# Side-chain swaps in an antibody Fv against a Lentibacter Lrp/AsnC protein

The target is an Lrp/AsnC ligand binding domain-containing protein from Lentibacter.

Target sequence: MSDCVFVQLRCKPGTTYKVAEALVMKELHSELYSTSGEWDLLLKVYVPKGEDIGKFINDQLLDVVDIERSLTTLTFKVF

Starting Fv, numbered sequentially along each chain: VH: EVQLVESGAEVKKPGSSVKVSCKASGGNFREDRITWVRQAPGQGLEWVGGFIIFFDRTNYAQKFQGRVTITADESTSTAYMELTSLTSEDTAVYYCARSSIHRLRKIDPWGQGTLVTVSS VL: DIQLTQSPSSLSASVGDRVTITCQASQDIIPFLNWYQQKPGKAPNLLIYDASSLQTGVPSRFRGSGSGTDFTFTISSLQPEDIATYYCQQALRYPLTFGQGTRLEIK

Predicted complex (target, then binder):
Amino acid sequence: MSDCVFVQLRCKPGTTYKVAEALVMKELHSELYSTSGEWDLLLKVYVPKGEDIGKFINDQLLDVVDIERSLTTLTFKVF
Amino acid sequence: EVQLVESGAEVKKPGSSVKVSCKASGGNFREDRITWVRQAPGQGLEWVGGFIIFFDRTNYAQKFQGRVTITADESTSTAYMELTSLTSEDTAVYYCARSSIHRLRKIDPWGQGTLVTVSS
Amino acid sequence: DIQLTQSPSSLSASVGDRVTITCQASQDIIPFLNWYQQKPGKAPNLLIYDASSLQTGVPSRFRGSGSGTDFTFTISSLQPEDIATYYCQQALRYPLTFGQGTRLEIK
């Protein structure tokens, strides 16, 4: 069973749409939203079974410019 | 509720071109991906290509590269698929389908399909 | 390209039967598999996306499961209106690809 995580991204000011375009072209997300507050983007991401979650997410984001911070939230069971 | 309405059936000669339209209503067309899928008579489904409208990005299946052009007109909320150099192997029903850039993999709804018949 | 193989290619069953169709991907597609129902003369209709998420308005007798390369579609109690061809489709990456279809008929 693949793992489901949520990733929040803070983007360099003025770059949120360019970051969103890069993510859409990678199709990393199952869901992608722009958000208000401290974070600019919210992703729902499925990680392949057996992968190190932190490594997988970091590797996928490595080539996406203008991401200032990321926060990955692990999930347990879906109700 | 998003709805997709395609243009009417077409009969074409080999070597000619066809342009199928797909008009969207009830949603936010700019934030959609329009995907084109065809189905030859009695056969399965074959992806032709897609167009992510917000970012002006297209992708085509390799077998159609060079013969297909997918475009959109945001002012009329209409996507188009043009296929050139038609052969009898292009006889199929051509469907448009939509997904939101927020959930690209959830492909719903589909248009009613456009039958394109290529015969001499 | 990612190939999808459905089993069986055709199936006859009685009303009330549990129906199971499988889809095997040539490489790991995580949960990014969709299931469609297509009735004669109609467009495909999305039933399930991301392996197990039921599309709005789809009856709960339809269920999907699996991840990686092995996926299962189940109708818990077959109804007369479920007569159709069923397709799996991978949505991990381009080119998007479909299984060959499973024709479901009533005995």
């Amino acid at each position: 069973m693949s793992d489901c995580v949520f990733v929040q991204l803070r983007c360099k000011p003025g770059t949120t749409y360019k970051v969103a375009e890069a993510l859409v072209m990678k199709e990393l997300h199952s869901e992608l939203y722009s958000t208000s507050g401290e974070w600019d983007l919210l992703l729902k991401v499925y990680v392949p079974k057996g992968e190190d979650i932190g490594k997988f997410i970091n590797d996928q984001l490595l080539d996406v410019v203008d991401i200032e911070r990321s926060l990955t939230t692990l999930t347990f069971k879906v109700f | 509720e998003v709805q997709l309405v395609e243009s009417g059936a077409e009969v074409k000669k080999p070597g000619s071109s066809v342009k199928v339209s797909c008009k969207a209503s009830g949603g936010n067309f700019r934030e959609d991906r329009i995907t084109w899928v065809r189905q030859a008579p009695g056969q399965g489904l074959e992806w032709v290509g897609g167009f992510i409208i917000f970012f002006d990005r297209t992708n085509y299946a390799q077998k159609f590269q060079g013969r297909v052009t997918i475009t959109a007109d945001e002012s009329t909320s209409t996507a188009y698929m043009e296929l050139t150099s038609l052969t009898s192997e292009d006889t199929a029903v051509y469907y448009c389908a939509r997904s939101s850039i927020h959930r690209l993999r959830k492909i719903d709804p589909w248009g009613q399909g456009t039958l394109v018949t290529v015969s001499s | 390209d990612i190939q999808l193989t459905q089993s069986p290619s055709s199936l006859s069953a009685s009303v009330g039967d549990r129906v199971t169709i499988t889809c095997q991907a040539s490489q790991d597609i995580i949960p990014f598999l969709n299931w469609y129902q297509q009735k004669p003369g109609k467009a495909p209709n999305l039933l399930i996306y991301d392996a197990s998420s039921l599309q709005t308005g789809v009856p709960s007798r339809f269920r999907g499961s699996g991840s990686g390369t092995d996926f299962t579609f189940t109708i818990s109690s077959l109804q007369p209106e479920d007569i159709a061809t069923y397709y799996c489709q991978q949505a991990l990456r381009y080119p998007l690809t479909f299984g060959q279809g499973t024709r479901l008929e009533i005995k």

All structures and outcomes below come from computer modelling, and although plausible, none has been checked by experiment.

## Light CDR-L1 and heavy CDR-H2

Step 1 combines light p.Ile30Gly and p.Pro31Ala in CDR-L1, and predicted affinity falls sharply. In the starting design, light Ile30 rests against target Tyr46 and Pro48, and light Pro31 also meets that tyrosine. After the swaps, the Fv cannot be placed reliably on the target. Lost hydrophobic surface and a more flexible loop may both contribute. The starting design remains the parent sequence, which is replaced only when a variant scores above it.

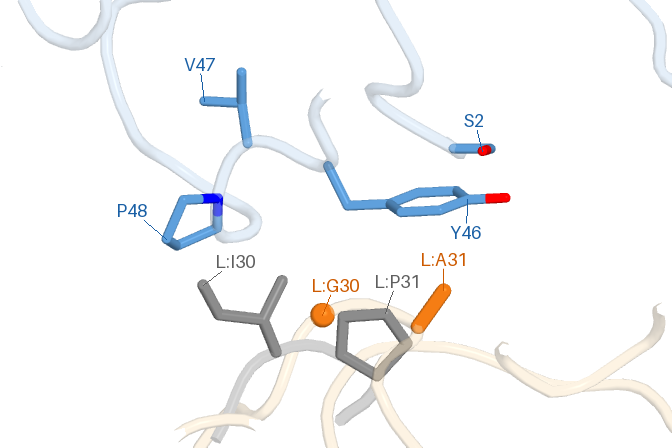
Light p.Ile30Gly and p.Pro31Ala near target Tyr46 and Pro48, with old side chains in gray, new ones in orange and target residues in blue. In every panel, a dashed line is a polar contact in that particular model; only those that persist from model to model count as bonds in the text.

Step 2, light p.Phe32Tyr, gives a predicted gain and enters the parent sequence. The phenylalanine contacts target Tyr46, whereas the tyrosine reaches target Ser30 as well. The added hydroxyl probably suits this partly polar site while the ring preserves the aromatic packing.

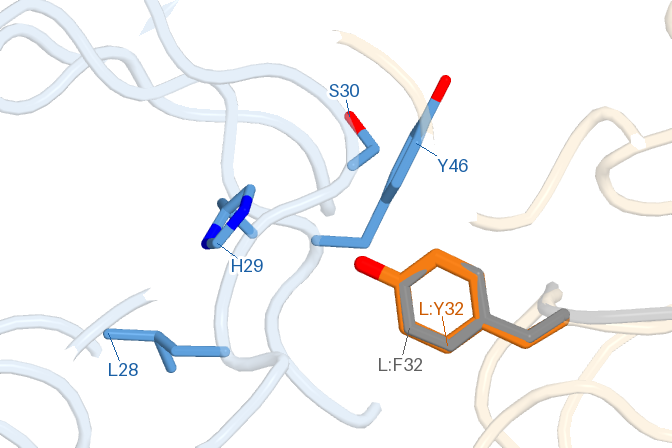
Light p.Phe32Tyr with target Leu28, His29, Ser30 and Tyr46.

In step 3, heavy p.Phe54Ser in CDR-H2 leaves predicted affinity about the same and is not kept. Heavy Phe54 lies against Tyr17 on the target helix, which the serine only grazes. Neighbouring heavy Phe55 picks up target Tyr17 while losing Ala20, and heavy Ile52 loses its packing with target Val24. Light Ser67 gains a hydrogen bond to the backbone of target Met1. The new contacts may compensate for the missing ring.

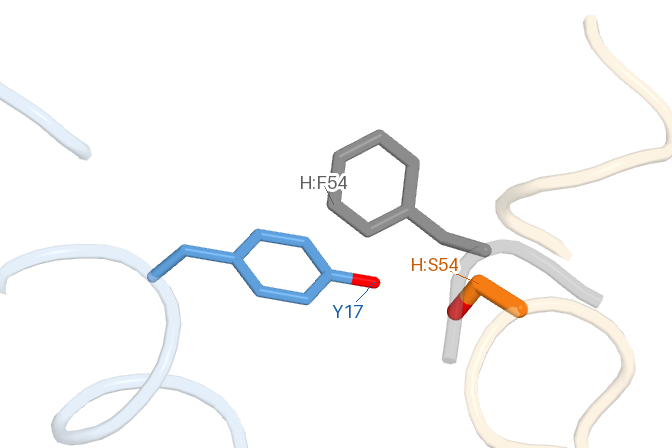
Heavy p.Phe54Ser beside target Tyr17.

## The CDR3 loops and CDR-L1 around target Glu27 and Tyr46

Step 4 introduces heavy p.Leu104Tyr with light p.Pro31Ala and p.Tyr94Arg, and scores below the parent sequence. In CDR-H3, heavy Tyr104 keeps the leucine's contact with target Glu27 and adds His29. In CDR-L3, light Arg94 turns a marginal contact with target Glu27 into a salt bridge. Light Ala31 still meets target Tyr46, which gains contacts from light Tyr32 and Asp50. However, heavy Arg33 loses its salt bridge to target Glu27, and heavy Ile52 loosens from target Val24. The added contacts bring no net benefit, and no single swap can be blamed.

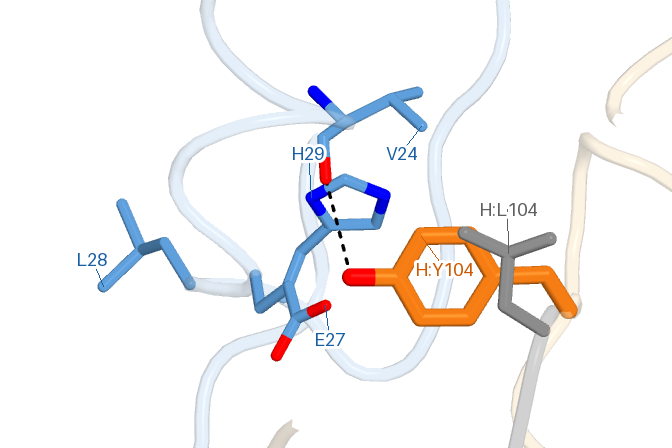
Heavy p.Leu104Tyr with target Val24, Glu27, Leu28 and His29.

With heavy p.Leu104Pro and light p.Tyr94Thr in step 5, predicted affinity rises, and both swaps are carried forward. The proline sits against target His29, where the leucine lay against Glu27. Light Thr94, like the tyrosine before it, only brushes target Glu27. That glutamate loses its salt bridge with heavy Arg33 and its packing with heavy Arg105, so the contacts alone do not explain the gain. Proline may steady CDR-H3, or the smaller side chains may ease crowding.

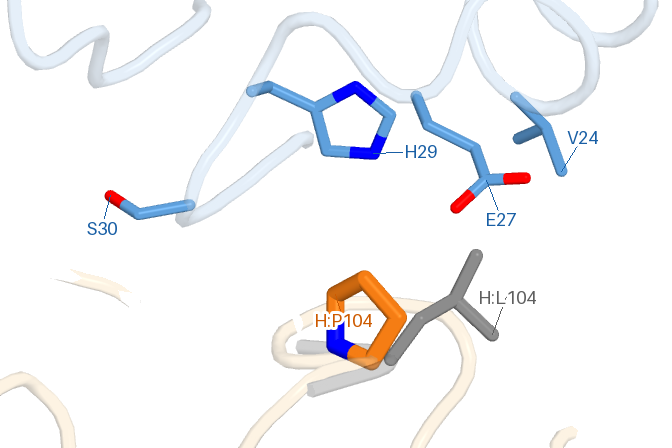
Heavy p.Leu104Pro near target Glu27, His29 and Ser30.

Step 6 pairs heavy p.Pro104Thr with light p.Tyr32Trp and brings a large predicted loss. In the parent sequence, heavy Pro104 meets target His29, and light Tyr32 meets target Ser30 and Tyr46. The variant yields no dependable model of the complex. The indole may be too bulky, or the heavy loop may miss the restraint of proline.

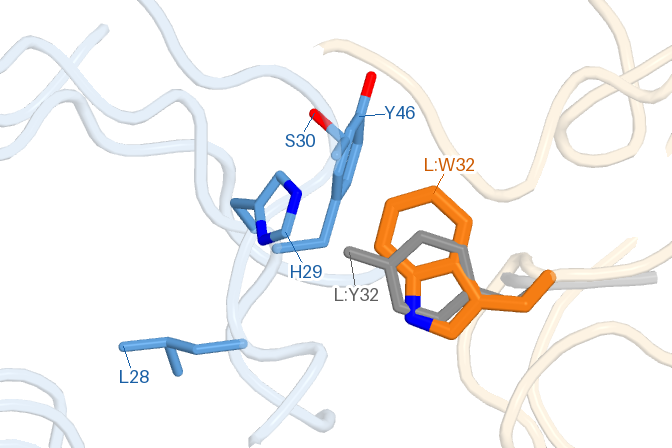
Light p.Tyr32Trp among target Leu28, His29, Ser30 and Tyr46.

Step 7, light p.Tyr32Asp with light p.Thr94Met, scores far below the parent sequence. Its binding geometry is too uncertain to assign contacts. Aspartate removes the ring that lay against target Ser30 and Tyr46 and brings negative charge toward an already acidic region, while methionine adds length beside target Glu27. Either could be responsible.

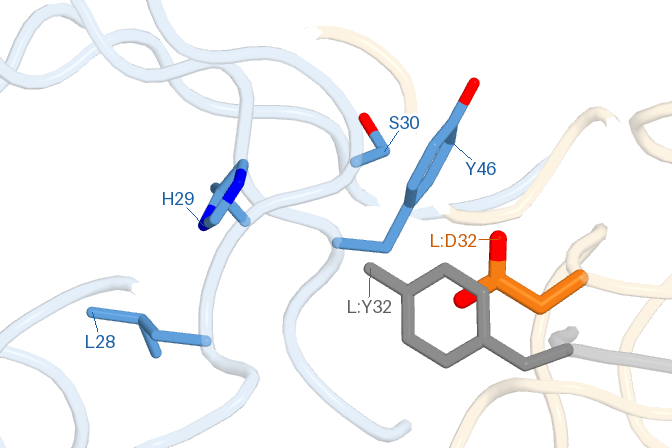
Light p.Tyr32Asp beside target Ser30 and Tyr46.

Heavy p.Arg103Tyr and light p.Tyr32Asn, tried in step 8, score level with the parent sequence and are not retained. Heavy Tyr103 still leans on target Glu31 but cannot form the arginine's salt bridge, and light Asn32 scarcely reaches target Ser30 and Tyr46. Meanwhile, heavy Arg105 gains a hydrogen bond to target Ser30, and light Arg93 and Thr94 settle against target Glu27. These adjustments may offset the losses, suggesting that neither the salt bridge nor the ring at light 32 is indispensable.

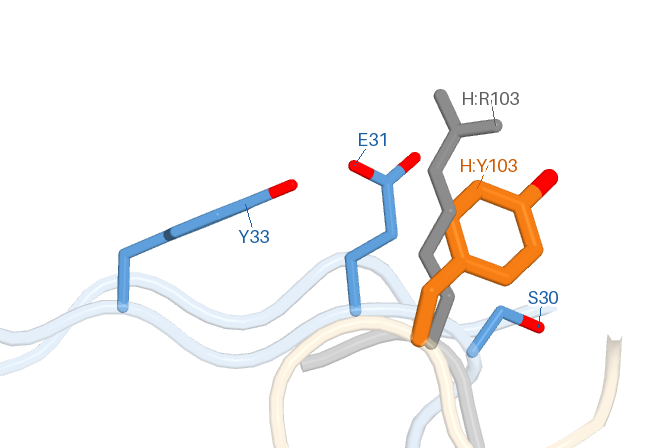
Heavy p.Arg103Tyr with target Ser30, Glu31 and Tyr33.

Step 9 makes light p.Pro31Ile alone, with no appreciable change in predicted affinity. Isoleucine contacts target Tyr46 as proline does, so the proline ring appears unnecessary for this packing. The parent sequence keeps proline.

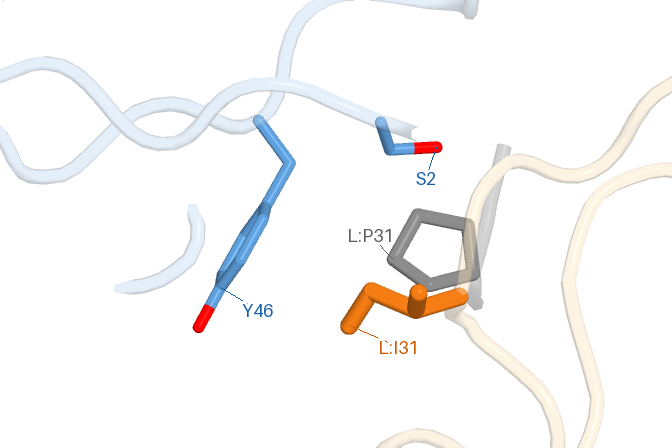
Light p.Pro31Ile near target Ser2 and Tyr46.

After light p.Thr94Ser in step 10, predicted affinity holds steady, and threonine stays. Both small hydroxyl side chains make only glancing contact with target Glu27, so the methyl group seems to matter little here. A new contact between heavy Ile101 and target Val24 brings no evident advantage.

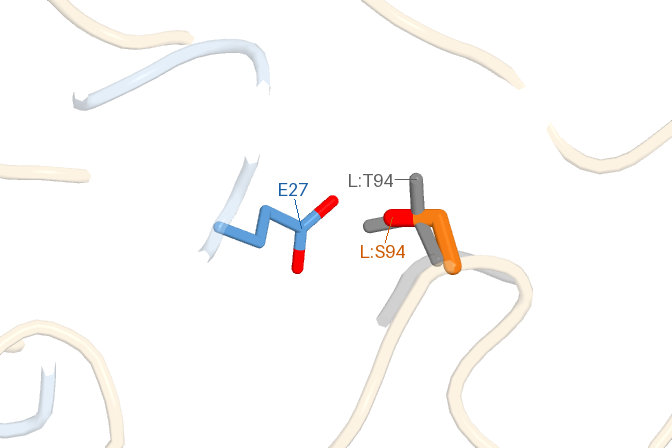
Light p.Thr94Ser beside target Glu27.

Step 11 combines heavy p.Asn28Thr with light p.Ile30Gln, for a predicted loss. Heavy position 28, in CDR-H1, has no persistent target contact with either residue. Light Gln30 still meets target Pro48 but exchanges packing against target Tyr46 for a hydrogen bond to its backbone. This exchange is the likelier cause, since a hydrogen bond may not repay the cost of taking an amide out of water and giving up hydrophobic contact.

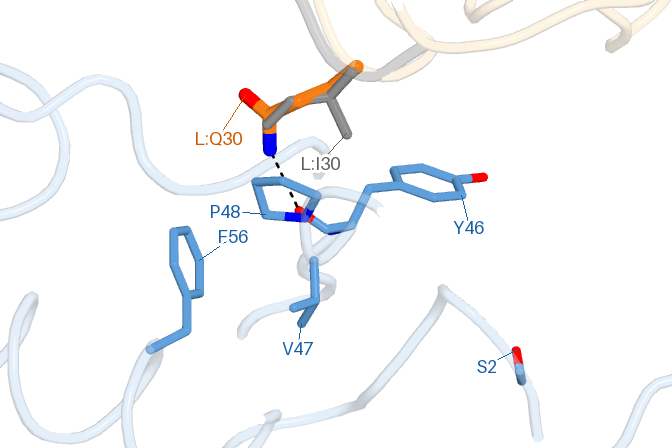
Light p.Ile30Gln with target Tyr46, Val47 and Pro48.

## Heavy CDR-H2 along the target helix

In step 12, heavy p.Ile52Ala scores below the parent sequence. The isoleucine only skims target Val24 and Met25, and alanine makes no lasting contact. Even this loose hydrophobic cover may be useful, or the larger side chain may support the rest of CDR-H2.

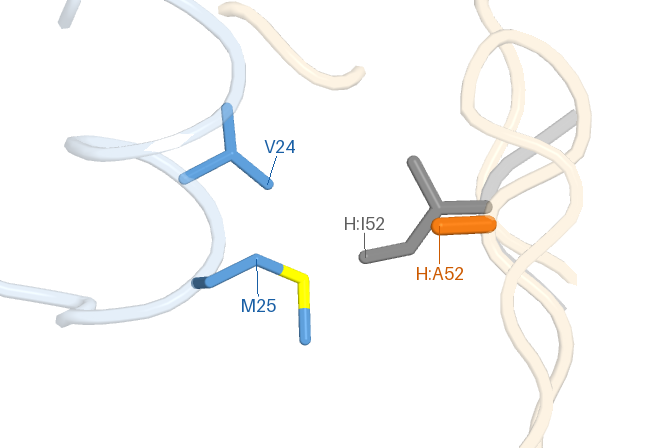
Heavy p.Ile52Ala near target Val24 and Met25.

Step 13 brings together heavy p.Arg57Met, heavy p.Pro104Thr and light p.Ile30His, and predicted affinity falls steeply. Heavy Met57 keeps contact with target Met25 and adds Val24, but forfeits the salt bridge to target Glu21. Heavy Thr104 loses the proline's contact with target His29, and light His30 retains target Pro48 without Tyr46. The loss may accumulate across these separate patches.

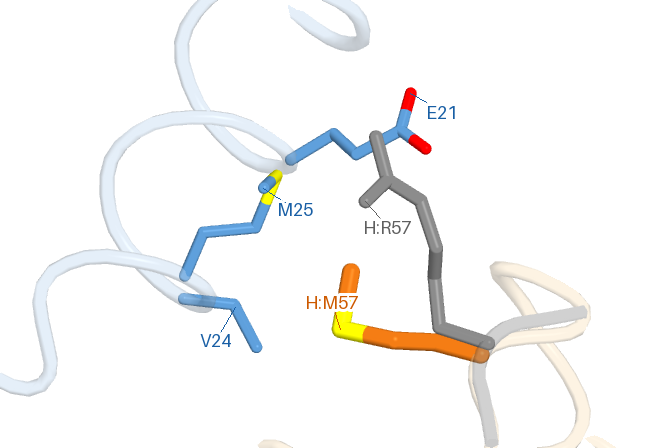
Heavy p.Arg57Met with target Glu21, Val24 and Met25.

## Heavy CDR-H3 and the target loop backbone

Step 14, heavy p.Arg105Gly, produces a large predicted loss. The arginine hydrogen bonds to the backbone of target Glu27 and His29, whereas glycine has no stable contact. A new bond from light Tyr32 to the backbone of target Leu28 does not make up the difference. The missing donor side chain is a likely cause, perhaps together with greater loop flexibility.

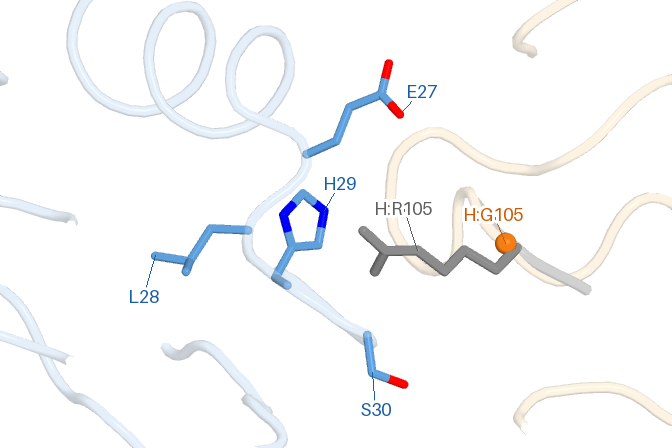
Heavy p.Arg105Gly beside target Glu27, Leu28, His29 and Ser30.

Step 15, heavy p.Arg105Lys, scores above the parent sequence and is carried forward. Lysine keeps the bond to the backbone of target Glu27 but not the one to His29. Heavy Arg33 regains its salt bridge with target Glu27, light Pro31 reaches target Ser2, and light Tyr32 bonds to the backbone of target Tyr46. Taken with the glycine result, this suggests that the site favors a long cationic donor, and that the slimmer lysine lets the surrounding loops fit more closely.

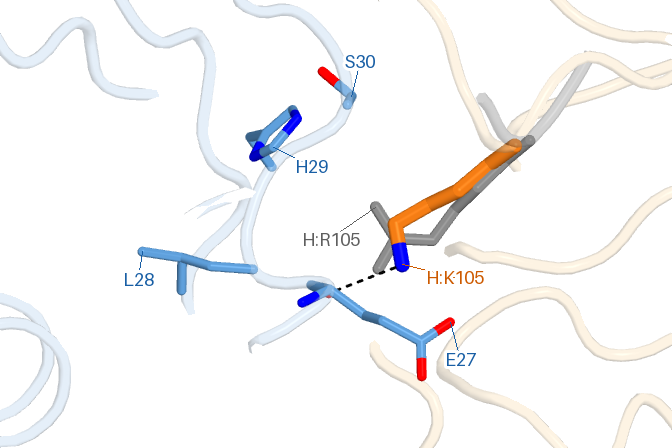
Heavy p.Arg105Lys beside target Glu27, Leu28, His29 and Ser30.

## The light-chain loops and heavy CDR-H1

Light p.Ile30Tyr, p.Pro31Gln and p.Leu92Ile in step 16 leave predicted affinity essentially unchanged and are not adopted. Light Tyr30 preserves the isoleucine's current contacts with target Tyr46, Val47 and Pro48 and extends to Phe56. Light Gln31 keeps target Tyr46 but loses Ser2, and light position 92 stays at the fringe of target Glu27. Elsewhere, heavy Lys105 gains target His29 and light Asp50 gains target Ser30 and Tyr46, while light Arg93 loses target Glu27. An aromatic ring at light 30 seems acceptable when it maintains the hydrophobic packing.

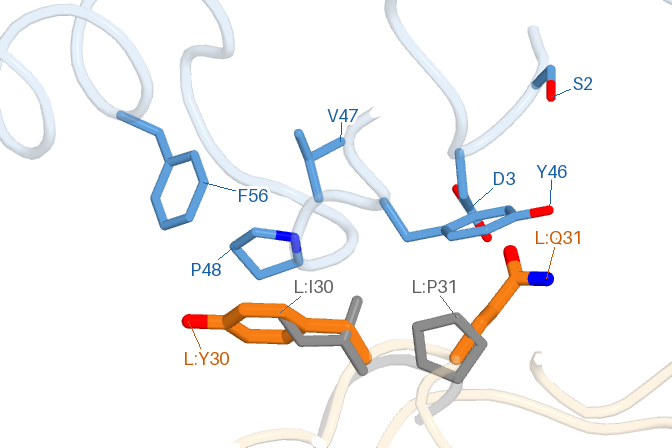
Light p.Ile30Tyr and p.Pro31Gln with target Ser2, Tyr46, Val47, Pro48 and Phe56.

Step 17 combines heavy p.Arg33Ile with light p.Ser52Asp and p.Leu96Tyr; predicted affinity rises, and the swaps are kept. Heavy Ile33 gives up the salt bridge to target Glu27 and makes no regular contact. Light Asp52 in CDR-L2 and light Tyr96 in CDR-L3 come just within reach of target Met1 and Glu27, respectively, where their predecessors had no consistent contact. These faint contacts do not explain the gain, which belongs to the combination.

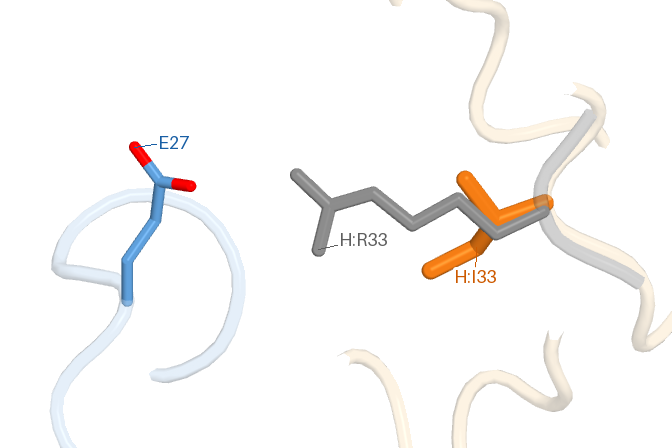
Heavy p.Arg33Ile near target Glu27.

## The whole interface

The best design comes from step 17 and scores far above the start, with a confidently modelled interface. It carries heavy p.Arg33Ile, p.Leu104Pro and p.Arg105Lys, and light p.Phe32Tyr, p.Ser52Asp, p.Tyr94Thr and p.Leu96Tyr.

Final Fv: VH: EVQLVESGAEVKKPGSSVKVSCKASGGNFREDIITWVRQAPGQGLEWVGGFIIFFDRTNYAQKFQGRVTITADESTSTAYMELTSLTSEDTAVYYCARSSIHRPKKIDPWGQGTLVTVSS VL: DIQLTQSPSSLSASVGDRVTITCQASQDIIPYLNWYQQKPGKAPNLLIYDADSLQTGVPSRFRGSGSGTDFTFTISSLQPEDIATYYCQQALRTPYTFGQGTRLEIK

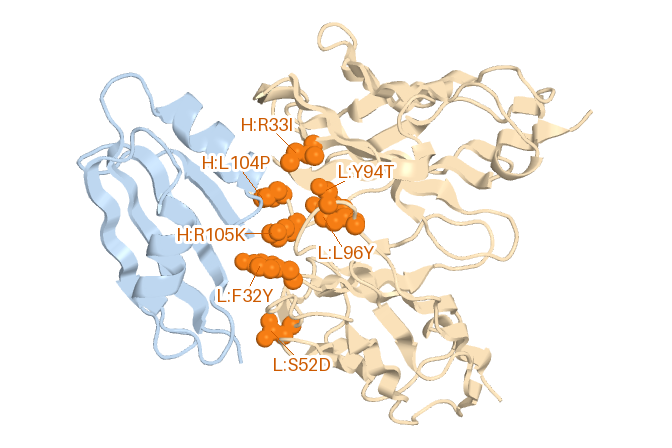
The final complex, with the target in pale blue, the binder in pale orange and side chains that differ from the start as orange spheres.

Along the target helix, the predictions favor hydrophobic cover. Heavy Ile52 and Phe55 lie against target Val24, beside a salt bridge from heavy Arg57 to target Glu21. Heavy Phe54 meets target Tyr17 but can give way to serine.

At the target loop and adjoining strand, they favor lysine at heavy 105, bonded to the backbone of target Glu27. They also favor heavy Pro104 against target His29, together with a small hydroxyl residue at light 94, where threonine hydrogen bonds to target Glu27 in the final model. Heavy His102 bonds to the backbone of target Leu32 and rests against Tyr33, although no swap tests it. Heavy Arg103 pairs with target Glu31, but tyrosine is tolerated there in one combination.

Around target Tyr46 and Pro48, the predictions favor a sizeable hydrophobic side chain at light 30, such as isoleucine or tyrosine, and tyrosine over phenylalanine at light 32. Light 31 is more permissive.

The clearest swaps to avoid are glycine at heavy 105 and alanine at heavy 52. Glycine, glutamine or histidine at light 30, tryptophan or aspartate at light 32, and threonine or tyrosine at heavy 104 also accompany predicted losses, though only in combinations. Extra contacts or salt bridges do not by themselves signal higher predicted affinity.